# Nanobody designs against the Tsuneonella attachment protein

The nanobody covers a surface of the Tsuneonella attachment protein made of helices, their connecting loops and a neighbouring strand, where charged side chains lie beside nonpolar ones. All structures and binding outcomes here are computed predictions, not laboratory measurements.

Target sequence: MKIPANAHVAVVDGERFVLMRNAGTVADAKLAHVDDPSLDGEDESGAHGHNDPRSDDYRTQEKLDHAASVASWLNRAVLQHRIESLIIVADPDTMGELRRHYHTALQDVLVGELAKQLTGMPGPDILKAIEAA

Starting nanobody: QVQLQESGGGSVQAGGSLRLSCVASGSLSSMFAVDWYRQAPGKQRELVAGINVFGDLIYGDFVKGRFTISRDNAKNTVYLQMDSLKPEDTAVYYCAAISKSGSGGTQSYWGHGTQVTVSS

This is the structural model for those sequences.
């Protein structure tokens, strides 16, 4: 998929959250890091889910809570107009949990989702993976 | 409100195929995403496959090209084609949908599940 100019790219896994932005053009995209957000104080409780059982395993519960906190942060950033176009990159399980917590405003600014574990990779490699999708 | 009904589960031998169907009582075009999850006894629920409103696909890493998700909006149905089935694929498979237009928050809907059993 193509990355719009100034679009944000959130790269997420079960433990990490990195925010980037396309500082280039659509034709010549260049991902730049955005200052890391603080997840302290984010609401970790899920949004309304019908019959959504949570895991009893402590490590799995931490990953679910992390995904909910990241989604809550992104929702806030979108509602505050700090993010106006968004691509989310996450491993499949994290992506599945994130999307269950999207505010409708976040859904409206999404350009796409890429279900790949790419946290820790350099920006050029992340860019290549998004554009190949 | 959206209601989801899974079908197509059953018993097959290893290497066999099954096709699961998830029929929605509302329009699929009003949903942000429709996903398949699975849960085996004593294990955590895990994402199998998903498709969003943009047509972006998700597959769990364990799928390794064996499963294919597809959507037919005219029939309000999402399919999971499962090929090269292994005993490790034995689980209850759930269809889940996420509302496109929830009132500021998310709305998740879950089916009752369909059993898939793969014998050696």
């Amino acid at each position: 998929m193509k990355i719009p100019a100034n679009a944000h790219v959130a790269v997420v896994d079960g433990e990490r959250f990195v925010l980037m932005r396309n500082a280039g053009t659509v034709a010549d995209a260049k991902l730049a890091h955005v200052d890391d957000p603080s997840l302290d104080g984010e609401d970790e409780s899920g949004a309304h889910g019908h019959n959504d059982p949570r895991s009893d395993d402590y490590r799995t519960q931490e990953k679910l809570d992390h995904a909910a906190s990241v989604a809550s942060w992104l929702n806030r950033a979108v509602l505050q107009h700090r993010i106006e176009s968004l691509i989310i990159v996450a491993d499949p399980d994290t992506m599945g949990e994130l999307r269950r917590h999207y505010h409708t405003a976040l859904q409206d600014v999404l350009v796409g989702e890429l279900a790949k574990q790419l946290t820790g990779m350099p920006g050029p490699d992340i860019l290549k993976a998004i554009e190949a999708a | 409100q959206v209601q989801l009904q899974e079908s197509g589960g059953g018993s097959v031998q290893a290497g066999g195929s099954l096709r699961l169907s998830c029929v929605a009582s509302g329009s699929l075009s009003s949903m942000f995403a429709v996903d398949w999850y699975r849960q085996a006894p004593g294990k955590q629920r895990e994402l199998v496959a998903g498709i969003n409103v943009f047509g972006d696909l998700i597959y769990g890493d364990f799928v390794k090209g064996r499963f294919t998700i597809s959507r037919d909006n005219a029939k309000n149905t999402v399919y999971l084609q499962m090929d090269s089935l292994k005993p490790e694929d034995t689980a209850v498979y759930y269809c889940a949908a996420i509302s496109k237009s929830g009132s500021g928050g998310t709305q998740s809907y879950w089916g009752h599940g369909t059993q898939v059993t793969v014998s050696s």

Residues are numbered sequentially along each chain, not by an antibody scheme. Each design modifies the incumbent, the best design so far, and is compared with it.

## Design 1: A33P/I98V

Ala33 in the binder's CDR1 rests against target Arg99, and Ile98 in CDR3 against target Arg99 and Arg100. The design is predicted to bind far worse. The binder shifts: Pro33 still meets Arg99, but Val98 loses it, and binder Phe32 leaves target Tyr102, Gln107 and Leu110. New framework contacts do not compensate. Proline's rigidity or valine's shorter reach could be responsible.

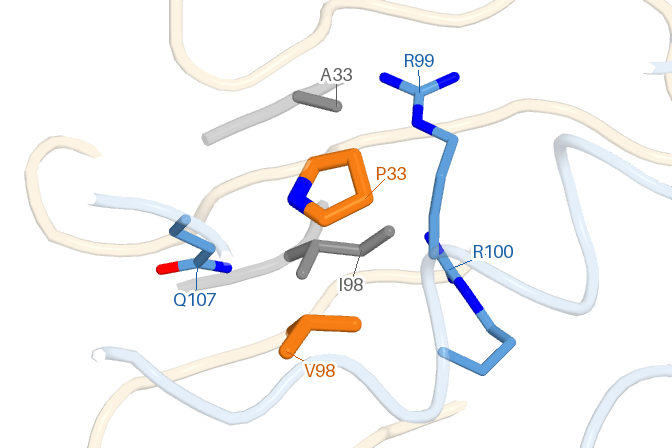
A33P/I98V near target Arg99, Arg100 and Gln107, with old side chains gray, new ones orange and target residues blue. In every panel, a dashed line is a polar contact in that particular model; the description keeps to bonds found in a majority of the models.

## Design 2: F54H/I98F

Phe54 in the binder's CDR2 lies over target Leu110, Val111 and Gly112, while Ile98 touches the two arginines. The predicted loss is large, and no reliable pose emerges. Histidine may be too polar for its patch, or phenylalanine too bulky beside the arginines.

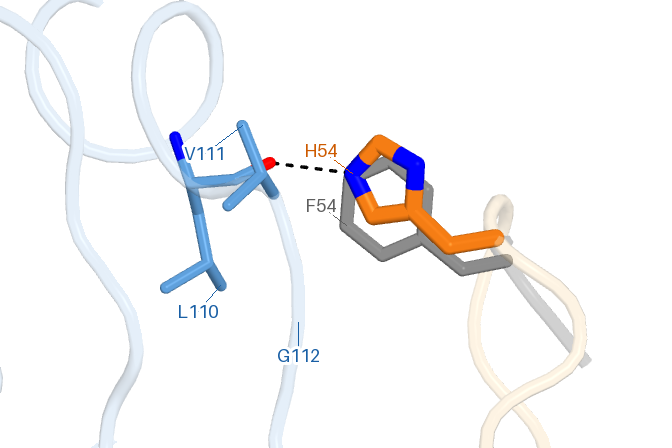
F54H beside target Leu110, Val111 and Gly112.

## Design 3: K100R/T106S

In CDR3, Lys100 grazes target Thr104 and Gln107, while Thr106 leans on target Tyr102 and hydrogen-bonds to the backbone of target Arg100. The pair is predicted to improve binding and is carried forward. The binder's new arginine remains peripheral, but Ser106 bonds to the Tyr102 backbone, including through its own main chain. Losing threonine's methyl group may let the backbones approach, though neither replacement is tested alone.

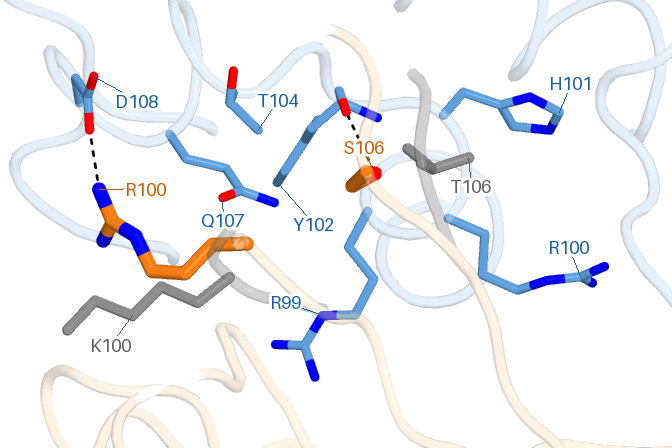
K100R/T106S with target Arg100, Tyr102, Thr104 and Gln107.

## Design 4: F32L/S106T

Binder Phe32, in CDR1, nestles among target Tyr102, Gln107, Leu110 and Glu113, and Ser106 holds the Tyr102 backbone. The predicted effect is strongly negative. The binder has no dependable placement, so contacts cannot separate the loss of the ring from the return of threonine.

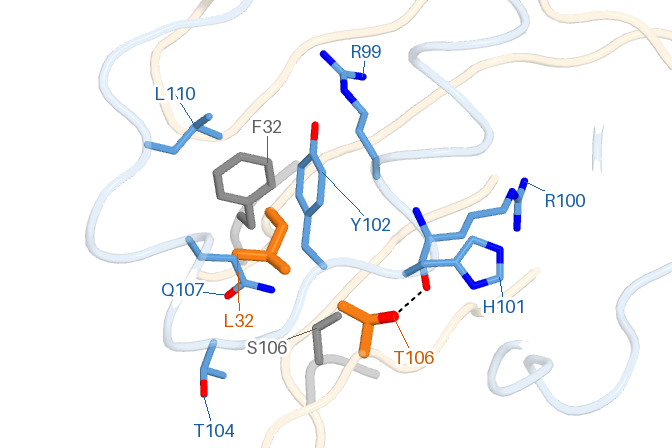
F32L/S106T near target Tyr102, Gln107 and Leu110.

## Design 5: F32S

Serine replaces the binder's Phe32 ring between target Tyr102 and Leu110. This is predicted to diminish binding sharply, and the pose becomes uncertain. A small polar side chain probably leaves the ring's space unfilled.

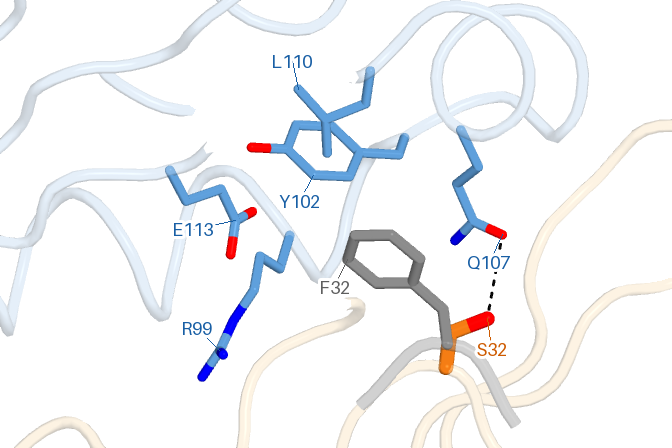
F32S among target Tyr102, Gln107, Leu110 and Glu113.

## Design 6: F32L

Leucine replaces Phe32 in the same target cluster, this time with binder Ser106 retained. A large predicted loss follows, again without a settled pose. F32L is therefore enough to account for design 4. Hydrophobicity alone seems insufficient here: the site probably needs a broad, flat ring.

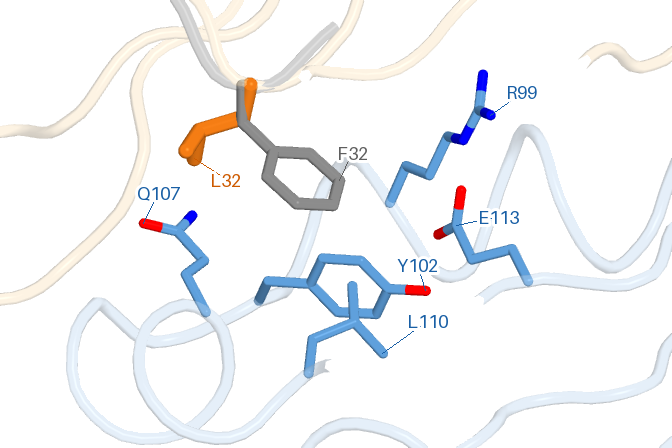
F32L among target Tyr102, Gln107, Leu110 and Glu113.

## Design 7: F32D/F54I

Binder Phe32 and Phe54 both touch target Leu110 and the start of the adjoining strand. The design is predicted to bind much worse and cannot be placed reliably. Aspartate removes the ring and may repel target Glu113. Given the earlier losses at position 32, the effect of Ile54 cannot be judged.

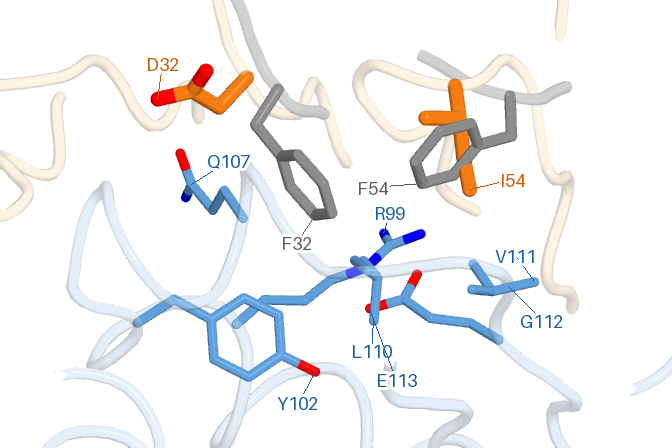
F32D/F54I near target Tyr102 and Leu110 through Glu113.

## Design 8: F32G/I58K

Glycine removes Phe32 from its site beside target Tyr102, and lysine replaces CDR2's Ile58, which contacts target Pro92, Met95, Arg99 and Ala115. Together they are predicted to impair binding severely. The binder adopts a different pose, with Gly32 making no lasting contact. Lys58 bonds to the backbone of target Thr119 but sits near the like charge of target Arg16. Losing the ring could explain the result without any penalty from lysine.

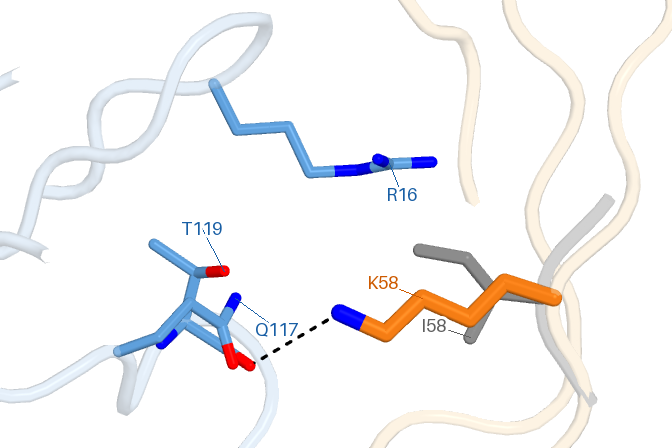
I58K near target Arg16, Gln117 and Thr119, with the old binder laid onto the new pose.

## Design 9: G105Y

Gly105 in CDR3 only brushes target His103 and Thr104. The replacement brings a predicted gain and joins the incumbent. Tyr105 now lies against His103, and as the sole change it earns the credit. Its ring probably supplies contact surface that glycine cannot offer.

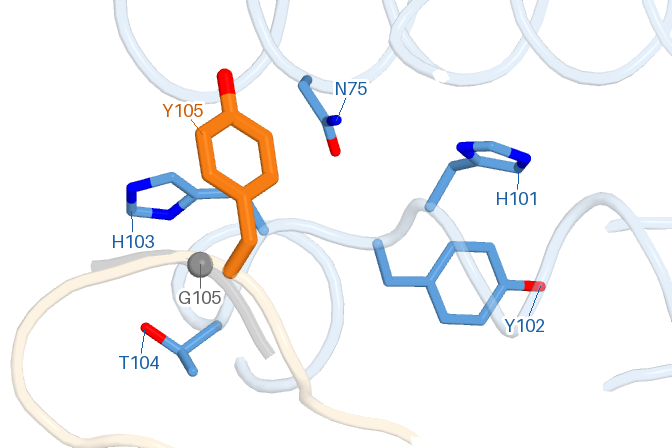
G105Y beside target Asn75, His103 and Thr104.

## Design 10: D56H/G102T

Asp56 in CDR2 touches target Glu113 and hydrogen-bonds to its backbone, despite their like charges. Gly102 in CDR3 skims target Thr104. The predicted loss is large. His56 hardly reaches Glu113, and Thr102 has no stable partner. Binder Phe54 also loses target Gly112, and Ile58 loses target Pro92 and Met95. The aspartate's bond may position CDR2, although a contribution from G102T cannot be excluded.

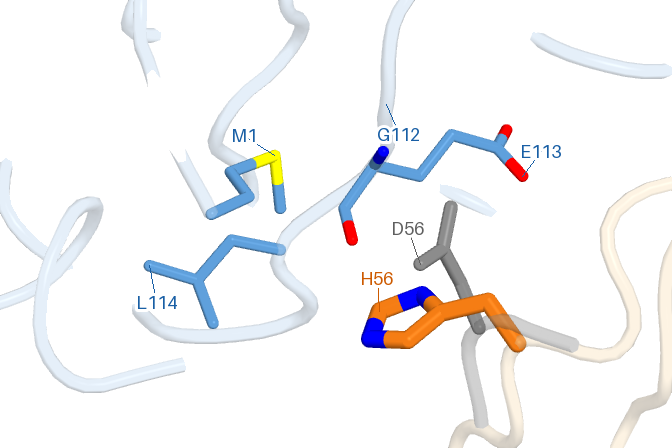
D56H near target Gly112, Glu113 and Leu114.

## Design 11: G102Y/S106A

Binder Gly102 sits at the edge of target Thr104, and Ser106 bonds to the backbones of target Arg99 and Tyr102. Predicted binding is essentially unchanged, so the incumbent stays. The new tyrosine scarcely engages Thr104, while Ala106 keeps the main-chain bond to target Tyr102. This suggests that the serine hydroxyl is dispensable, unless the replacements offset each other.

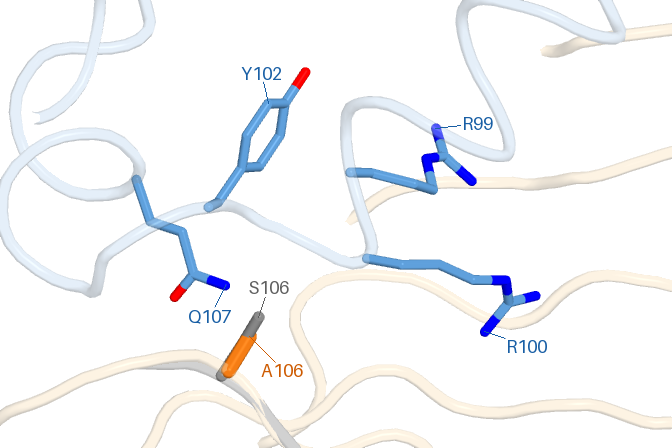
S106A beside target Arg99, Arg100 and Tyr102.

## Design 12: F32Y/I58L

Binder Phe32 occupies the cluster around target Tyr102, and Ile58 spans target Pro92, Met95, Arg99 and Ala115. The predicted effect is neutral, and neither replacement is kept. Tyr32 preserves the ring's contacts and adds a hydrogen bond to target Glu113, while Leu58 retains only Pro92 and Met95. This supports an aromatic preference at position 32, though a gain there could mask a loss at 58.

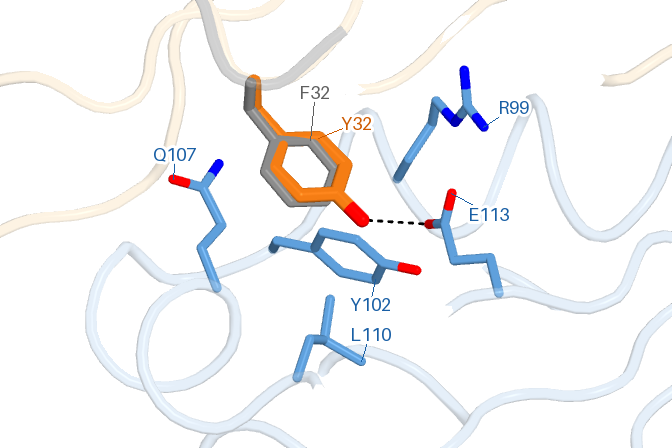
F32Y among target Tyr102, Gln107, Leu110 and Glu113.

## Design 13: F32Y/N52V

Binder Phe32 touches target Glu113, to which Asn52 in CDR2 donates a hydrogen bond. This pair is predicted to bind far worse. Val52 cannot make that bond and instead meets target Arg99. Tyr32 lacks the contacts with target Leu110 and Glu113, and binder Phe54 loses Leu110 and Gly112, although some contacts form elsewhere. Since design 12 tolerates Tyr32, N52V is the likelier cause.

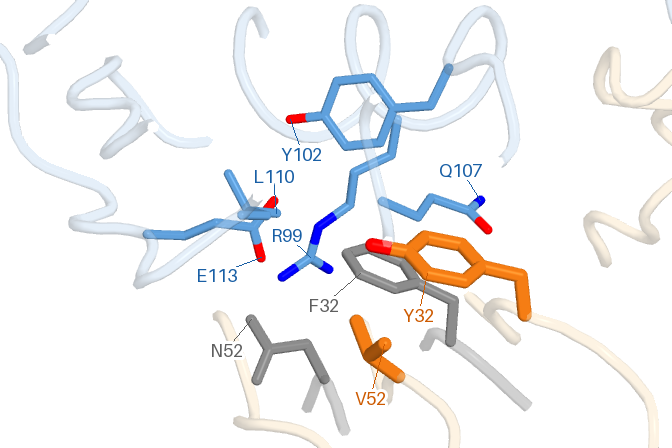
F32Y/N52V near target Arg99, Tyr102 and Glu113.

## Design 14: I58A/Y105W

Binder Ile58 covers the patch around target Pro92 and Met95, and Tyr105 rests on target His103. Predicted binding stays about level, leaving the incumbent in place. Ala58 only grazes target Ala115, Trp105 keeps the His103 contact, and binder Gly104 gains a backbone hydrogen bond to that histidine. Either Ile58 contributes little or tryptophan makes up for its removal.

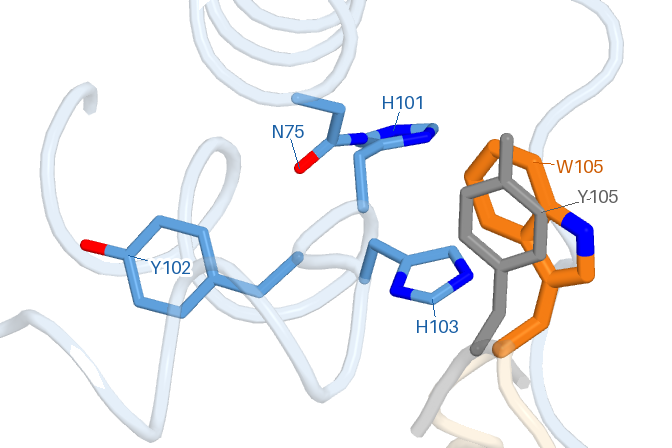
Y105W beside target Asn75, His101 and His103.

## Design 15: M31L/S108T

Met31 in CDR1 has no persistent target contact, and Ser108 in CDR3 lightly touches target Arg100. The pair is predicted to boost binding and is kept. Leu31 and Thr108 remain as peripheral as their predecessors, while framework Gln44 regains a hydrogen bond to target Asp57 seen in the starting design. The local contacts do not explain the gain.

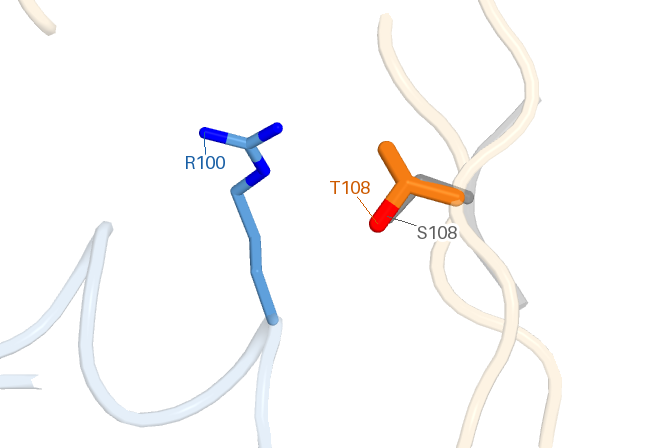
S108T beside target Arg100.

## The resulting design: M31L/K100R/G105Y/T106S/S108T

Design 15, which also carries the replacements from designs 3 and 9, is the best overall and is predicted to bind far better than the starting nanobody.

Final sequence: QVQLQESGGGSVQAGGSLRLSCVASGSLSSLFAVDWYRQAPGKQRELVAGINVFGDLIYGDFVKGRFTISRDNAKNTVYLQMDSLKPEDTAVYYCAAISRSGSGYSQTYWGHGTQVTVSS

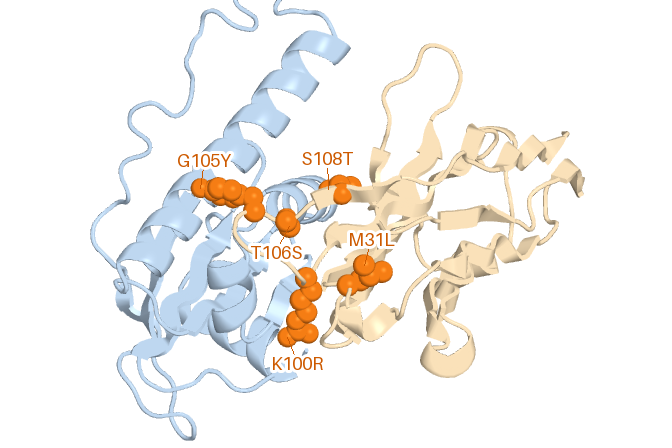
The final complex, with the target pale blue, the binder pale orange and side chains that differ from the start as orange spheres.

The predictions favor an aromatic ring at binder position 32, phenylalanine or tyrosine, against target Tyr102, Gln107, Leu110 and Glu113. They also favor keeping binder Asn52 and Asp56 as hydrogen-bond partners for Glu113, Phe54 over Leu110, and Ala33 and Ile98 against target Arg99, although that evidence comes from paired replacements. Binder Asp35 forms a salt bridge with Arg99, and framework Gln44 and Leu47 extend the interface, but none of these is varied.

In CDR3, the predictions favor an aromatic side chain at 105 against target His103 and a small residue at 106 whose backbone can pair with target Tyr102. Position 58 appears to tolerate other aliphatic residues. They argue most clearly against a nonaromatic residue at 32 and, more tentatively, against removing the CDR2 hydrogen bonds to Glu113 or reshaping the side chains at 33, 54 and 98.